The target is 30S ribosomal protein S17e from the TACK group of archaea, with this sequence: MVLGLVRNLALTLIEKYGKEFTTDFETNKKVVEKYVKFYSKSLRNMVAGYITSYMRKLDRVEEGEGVKGQS

The starting binder is a nanobody (VHH): QVQLQESGGGLVQAGGSLRLSCAASGNTSGIETMGWYRQAPGKERELVAGITRFGITKYADSVKGRFTISRDNAKNTVYLQMNSLKPEDTAVYYCAVVSEPRFYPTEKDAYWGQGTQVTVSS

Predicted starting complex, target first:
Amino acid sequence: MVLGLVRNLALTLIEKYGKEFTTDFETNKKVVEKYVKFYSKSLRNMVAGYITSYMRKLDRVEEGEGVKGQS
Amino acid sequence: QVQLQESGGGLVQAGGSLRLSCAASGNTSGIETMGWYRQAPGKERELVAGITRFGITKYADSVKGRFTISRDNAKNTVYLQMNSLKPEDTAVYYCAVVSEPRFYPTEKDAYWGQGTQVTVSS
Repeated sequence: MVLGLVRNLALTLIEKYGKEFTTDFETNKKVVEKYVKFYSKSLRNMVAGYITSYMRKLDRVEEGEGVKGQS
Repeated sequence: QVQLQESGGGLVQAGGSLRLSCAASGNTSGIETMGWYRQAPGKERELVAGITRFGITKYADSVKGRFTISRDNAKNTVYLQMNSLKPEDTAVYYCAVVSEPRFYPTEKDAYWGQGTQVTVSS
């Protein structure tokens, strides 16, 4: 239940404010706080963590891949 | 499992425009990311532009401001509007789709189109 709430809220924020999120957890935490008031630091951190994971996966490059994106 | 059909390539003069389309068919549920990649002779395949199902985009620096990626989720189709084309944009352009939010997939992590040639003459 809580994980589903975290996921759904994170994806909603990504949809609405995706341009403001980065691969940096502390930056994303501040962005999340700008738009949502949380009753718990743990819930905020879980949402920011999910968003950070999502953003890092977007830019992830595997060694030896066919698509150029890493030196 | 997923089939991709690119169209819209061709020969164009520098400064011209082209619009690429890529339609996905087959088992299209779960497509998260669609993108355009290009490979010039003697070079590695590189990201041109990518878009997630939520509309988050990424552009190669070399095309930013000139190219626009968009997607029609109802048609499972991704488009690349290419404006102000330059000879250095000449390449085979590939469409790809990924079941994860990833702009830089490996060969095996994505379904790839057969490619469409874009040639920009001066």

Numbering is sequential along each chain, rather than by an antibody scheme. The target site has a helical part, including Leu11, Ile14, Glu15 and Tyr54 through Asp59, followed by a loop running from Arg60 to Gln70. The binder meets it with CDR2, CDR3 and a few framework residues.

All structures and binding outcomes here are computed predictions, not assay results. Each round edits the working design, meaning the best so far, and is compared with it.

## Round 1: position 103

What does F103L do in CDR3? The modelled interaction gets much weaker, and the edit is dropped. The binder's Phe103 rests against target Leu58 and shares a backbone hydrogen bond with it. With leucine, no reliable bound arrangement emerges. Both side chains are hydrophobic, so the ring's size or flat shape may be what matters.

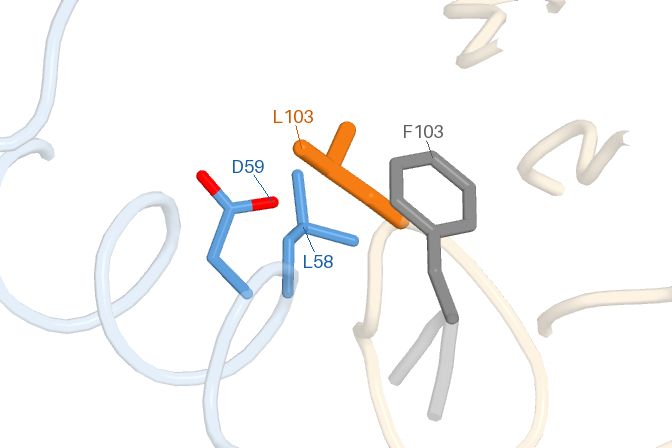
F103L, overlaid on the earlier pose near target Leu58 and Asp59, with the old side chain gray, the new one orange and target residues blue. The close-ups each come from a single predicted structure, whose polar contacts are dashed; the text goes by what most predictions agree on, which may be fewer bonds.

## Round 2: position 100

How does E100D, which shortens a CDR3 acid, fare? The modelled interaction is essentially unchanged, so Glu100 stays. Aspartate preserves glutamate's salt bridge to target Lys57 and also packs against that residue. Lysine's flexible side chain can probably reach a negative charge at either length.

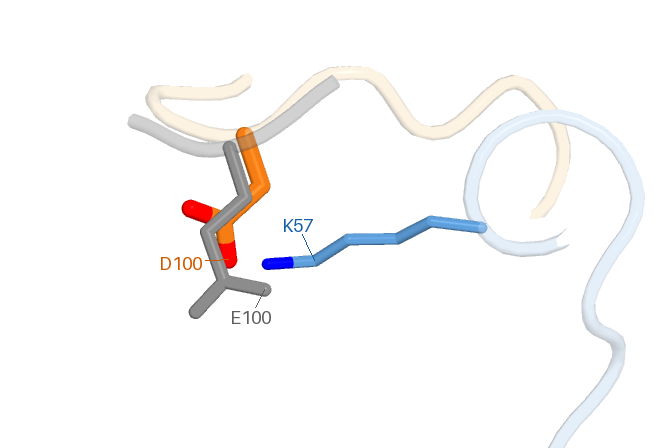
E100D beside target Lys57.

## Round 3: positions 54 and 105

What happens when F54Y in CDR2 joins P105I in CDR3? The modelled interaction weakens, and neither is kept. The binder's Phe54 lies against target Leu11, Ile14 and Glu15; tyrosine trades Ile14 for the target's own Tyr54. Ile105, like the proline before it, only grazes the target loop, while neighbouring binder Tyr104 loses target Gly69. This round alone cannot separate the two edits.

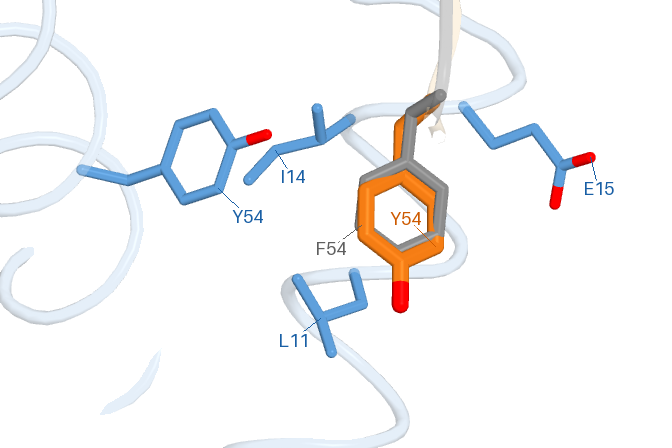
F54Y among target Leu11, Ile14, Glu15 and Tyr54.

## Round 4: position 54

And F54Y by itself? The modelled interaction holds about level, and the working design stays as it is. The new ring again exchanges target Ile14 for target Tyr54, so the added hydroxyl seems tolerated. This points to P105I as the likely liability in round 3, perhaps because proline's rigidity helps shape CDR3.

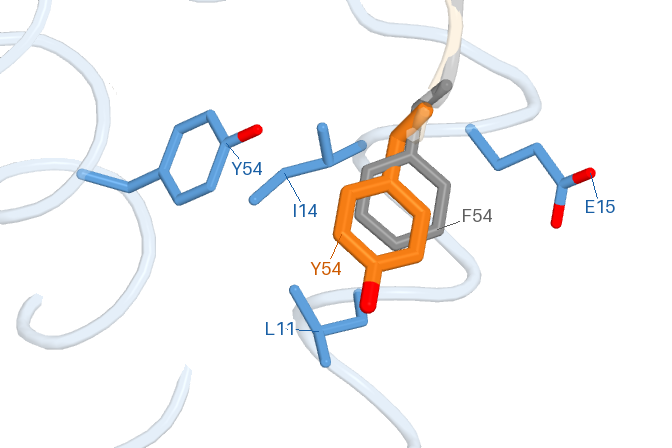
The single edit F54Y with target Leu11, Ile14, Glu15 and Tyr54.

## Round 5: positions 53 and 106

Where do R53Y in CDR2 and T106I in CDR3 lead? They give a weaker modelled interaction and are set aside. Tyrosine removes a potential repulsion between binder Arg53 and target Arg7 but finds no lasting partner. Thr106 touches target Glu62 and Glu65, whereas isoleucine keeps only Glu62.

Elsewhere, the binder's Glu107 gains a backbone hydrogen bond, but it and Asp109 now sit near those target acids, and Glu100 loses its salt bridge. The less favorable charge pairing may outweigh the relief at position 53.

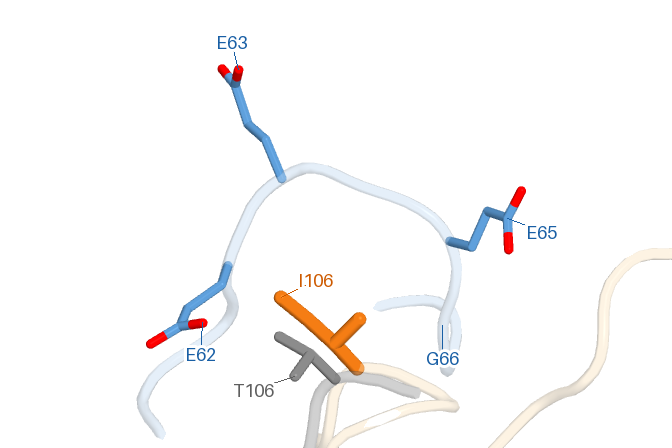
T106I near target Glu62, Glu63, Glu65 and Gly66.

## Round 6: positions 58 and 104

What comes of two arginines, K58R in CDR2 and Y104R in CDR3? The modelled interaction gets weaker, so both are discarded. Binder Arg58 retains lysine's salt bridge to target Asp59. Tyr104, however, spans target Asp59, Val61 and Gly69, and arginine keeps only Val61. The binder shifts, taking its framework Tyr37 and Trp112 off target Val67. Losing the ring is the likelier cause, though neither edit is tested alone.

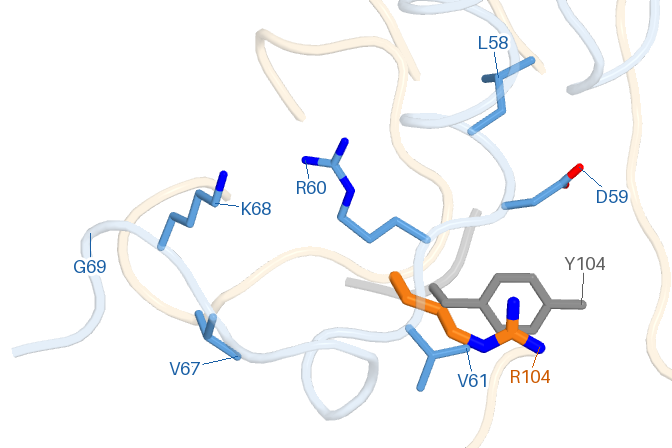
Y104R along the target stretch that includes Asp59, Val61, Val67 and Gly69.

## Round 7: positions 56 and 102

How does the binder respond to I56V in CDR2 with R102G in CDR3? Its modelled interaction weakens, and the pair is left behind. Ile56 covers target Gly18, Met55 and Leu58, but the shorter valine misses Gly18. Glycine gives up Arg102's packing on target Lys57 and its salt bridge to Glu62. Binder Glu100 and Pro101 also lose their salt bridge and backbone hydrogen bond, respectively, which may reflect a looser CDR3. Either edit could contribute.

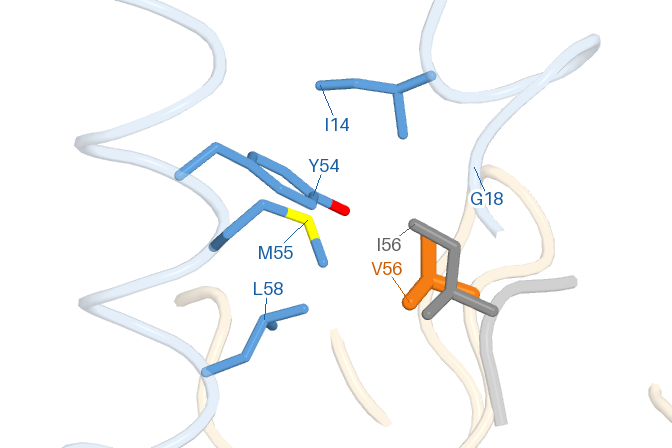
I56V facing target Gly18, Met55 and Leu58.

## Round 8: position 103

What about F103A? A large drop in the modelled interaction follows, and Phe103 stays. The ring that lay against target Leu58 is cut to a methyl group, and the binder has no dependable placement. Alanine and leucine could both make the backbone hydrogen bond in principle, so the phenyl ring probably helps hold that backbone in position.

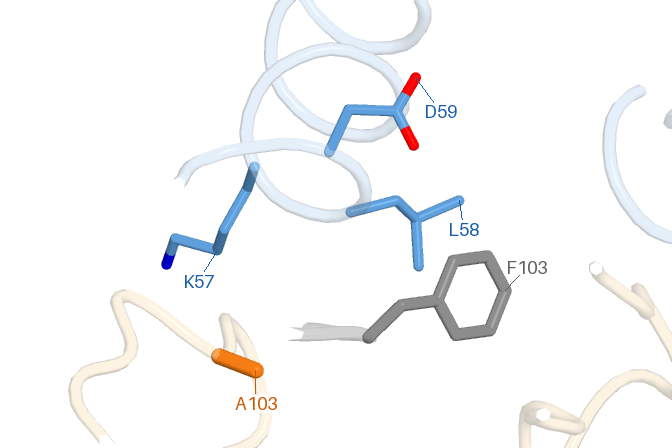
F103A, overlaid on the earlier pose beside target Lys57, Leu58 and Asp59.

## Round 9: position 56

What is the effect of I56S? The modelled interaction becomes far weaker, and the edit is not kept. Binder Ile56 covers a nonpolar patch formed by target Gly18, Met55 and Leu58. With serine, the prediction settles on no convincing complex. A small polar side chain presumably leaves that patch exposed.

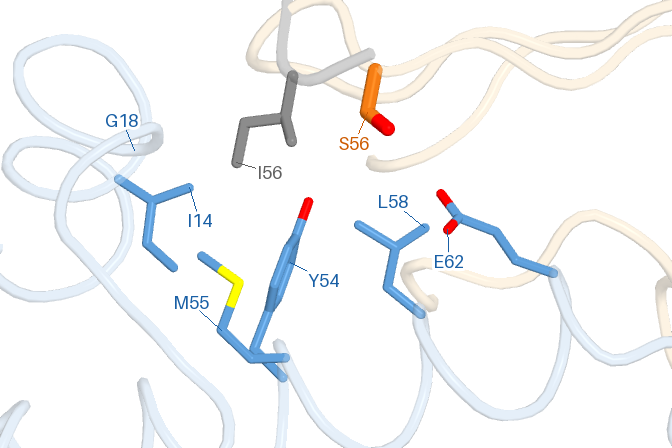
I56S near target Ile14, Gly18, Met55 and Leu58.

## Round 10: positions 52 and 54

How do T52V and F54L work together in CDR2? The modelled interaction gets stronger, and both enter the working design. Leu54 keeps phenylalanine's contacts with target Leu11, Ile14 and Glu15. Val52 only brushes target Tyr54 and Leu58, whereas threonine packed against Leu58, and binder Pro101 loses its packing there too. The contacts do not explain the gain, and neither edit can take sole credit.

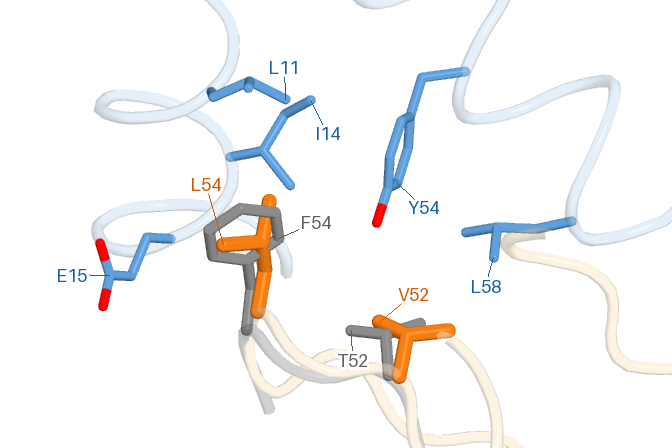
F54L and T52V with target Leu11, Ile14, Glu15, Tyr54 and Leu58.

## Round 11: positions 104 and 106

What follows from Y104S with T106I? The modelled interaction is much weaker, so the working design stands. In it, Tyr104 lies across target Asp59, Val61, Lys68 and Gly69, and Thr106 touches Glu62. The variant has no trustworthy bound position. Serine is probably too small to replace the ring, although T106I also appeared in a weaker design in round 5 and may contribute.

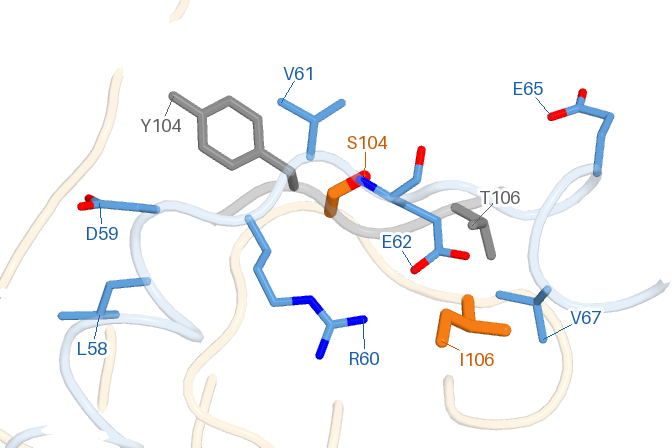
Y104S and T106I near target Asp59, Val61, Glu62 and Glu65.

## Round 12: positions 104 and 106

And Y104W with T106N at the same positions? The modelled interaction weakens sharply, and both are dropped. Tryptophan exchanges tyrosine's broad footprint for target Arg60, while asparagine leaves Glu62 and just skims Gly64. The binder moves, and its framework Tyr37, Glu44 and Arg45 lose their contacts with target Val67 and Lys68. The larger ring may not fit this loop, but the edits cannot be disentangled.

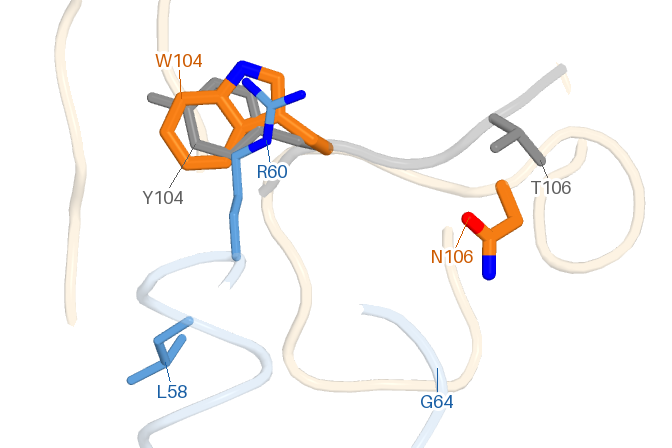
Y104W and T106N near target Leu58, Arg60 and Gly64, with the old binder overlaid on the new pose.

## Round 13: position 54

What does L54N change? It makes the modelled interaction weaker, and leucine remains. Asparagine forms a hydrogen bond to target Tyr54 but abandons leucine's packing on Leu11, Ile14 and Glu15. Binder Ile56 and Pro101 lose contacts as well. The two side chains are similar in size, suggesting that this spot values hydrophobic cover above a new hydrogen bond.

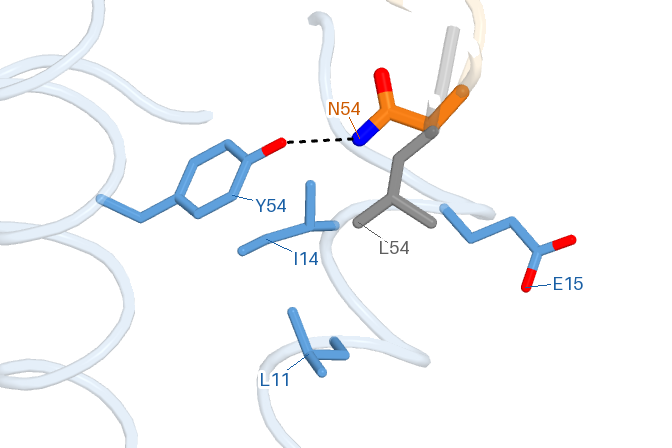
L54N among target Leu11, Ile14, Glu15 and Tyr54.

## Round 14: position 52

How does V52A turn out? The modelled interaction strengthens, and Ala52 joins Leu54 in the working design. Alanine, like valine, makes only glancing contact with target Tyr54 and Leu58. The differences lie elsewhere: binder Pro101 packs on Leu58 again, and framework Glu44 gains a salt bridge to target Lys68. The smaller side chain may give its neighbours room to settle.

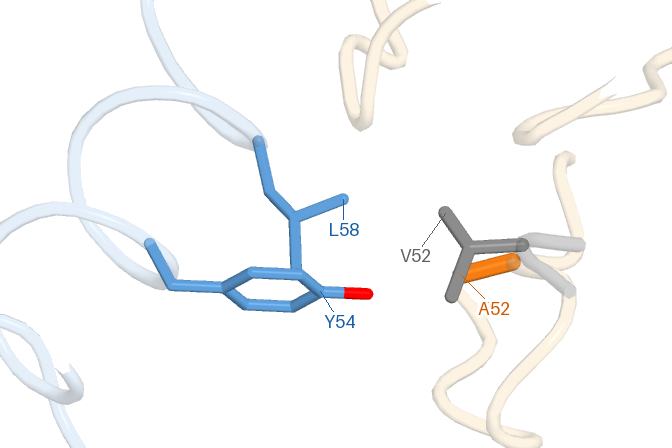
V52A beside target Tyr54 and Leu58.

## Round 15: position 105

What happens with P105S? The modelled interaction falls a long way, so proline is retained. In the working design, Pro105 makes a backbone hydrogen bond with target Val67; with serine, no credible docking is found. Serine has the same backbone carbonyl but much more freedom to move. Together with round 3, this suggests that proline holds CDR3 in a shape suited to the target loop.

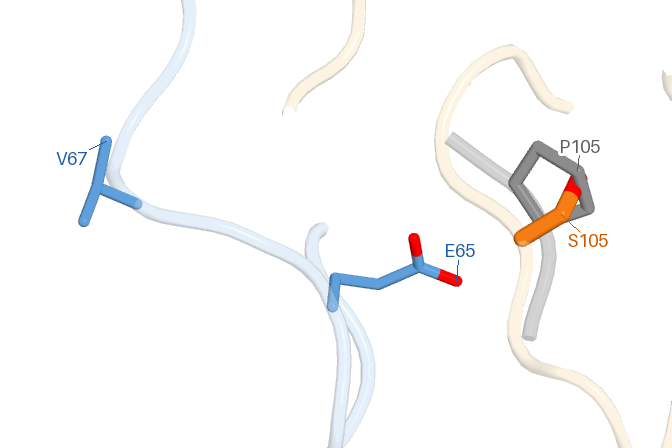
P105S near target Glu65 and Val67.

## Round 16: position 54

What does the isomer swap L54I bring? The modelled interaction gets much weaker, and the edit is discarded. Binder Leu54 now touches target Leu11, Ile14, Glu15 and Tyr54, but isoleucine reaches only Ile14 and Tyr54. Binder Glu100 and Arg102 stop packing on target Lys57, and Arg102 approaches the like-charged Arg60. Isoleucine branches closer to the backbone than leucine, phenylalanine or tyrosine, so shape seems to matter as well as hydrophobicity.

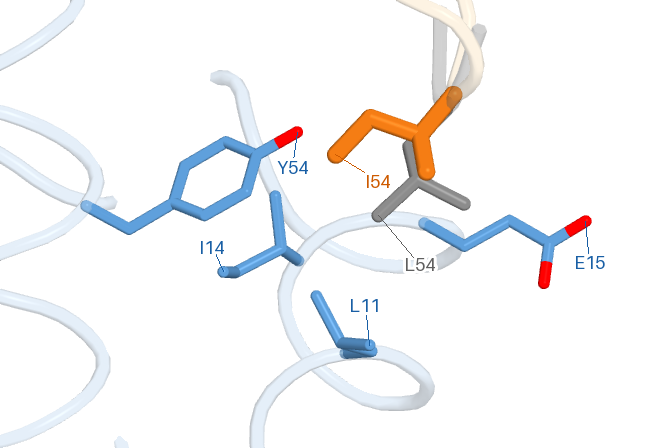
L54I with target Leu11, Ile14, Glu15 and Tyr54.

## Round 17: positions 103 and 104

What results from pairing F103L with Y104L? The modelled interaction is far weaker, and neither carries forward. The edits remove the ring on target Leu58 and the one spanning Asp59, Arg60, Val61 and Gly69, leaving no well-defined complex. F103L alone does similar damage in round 1, so this says little about Leu104 itself.

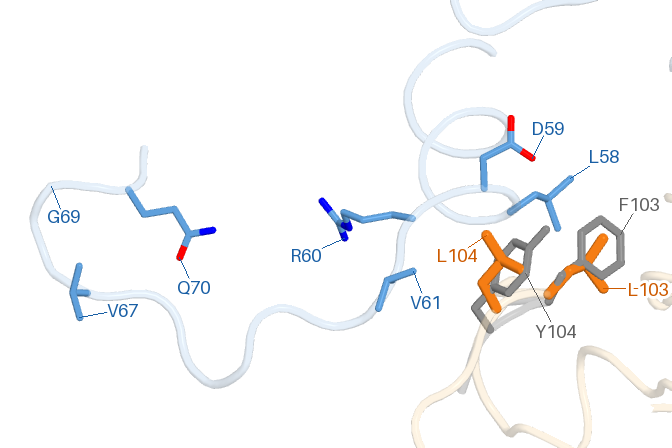
F103L and Y104L near target Leu58, Asp59, Arg60, Val61 and Gly69.

## What this target wants

The best design comes from round 14 and differs from the start by T52A and F54L: QVQLQESGGGLVQAGGSLRLSCAASGNTSGIETMGWYRQAPGKERELVAGIARLGITKYADSVKGRFTISRDNAKNTVYLQMNSLKPEDTAVYYCAVVSEPRFYPTEKDAYWGQGTQVTVSS

Its modelled interaction is stronger than the starting binder's, and its interface is predicted with moderate confidence.

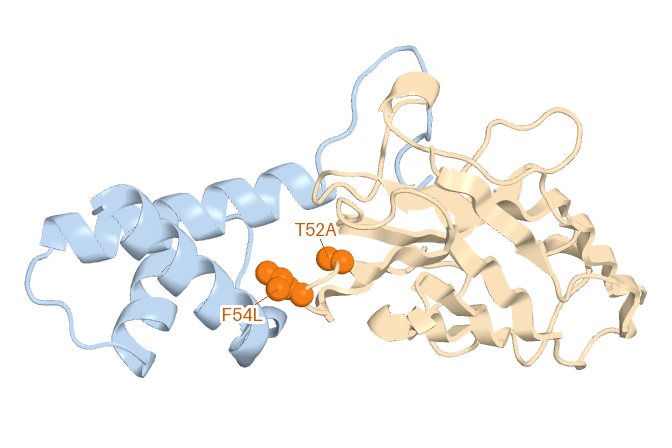
The whole final complex, with the target pale blue, the binder pale orange and the side chains that differ from the start as orange spheres.

In the binder's CDR2, the predictions favor hydrophobic side chains shaped to the target's helices: Leu54 against Leu11, Ile14, Glu15 and Tyr54, and Ile56 over Ile14, Gly18, Met55 and Leu58. Position 52 does best with a small alanine. Avoid asparagine or isoleucine at 54 and serine at 56.

In CDR3, they favor Phe103 on target Leu58, next to Pro101, and a rigid Pro105 at target Val67. Avoid swapping Phe103 for leucine or alanine, or Pro105 for a more flexible residue. Tyr104 along the target loop, Arg102 and Thr106 also look worth keeping, though they are only ever changed alongside other edits.

Around this core, the favored design pairs opposite charges: binder Glu100 with target Lys57, where aspartate also serves, binder Lys58 with target Asp59, and binder Glu44 with target Lys68. Framework Tyr37 and Trp112 rest on target Val67, and the predictions favor edits that leave this whole arrangement in place.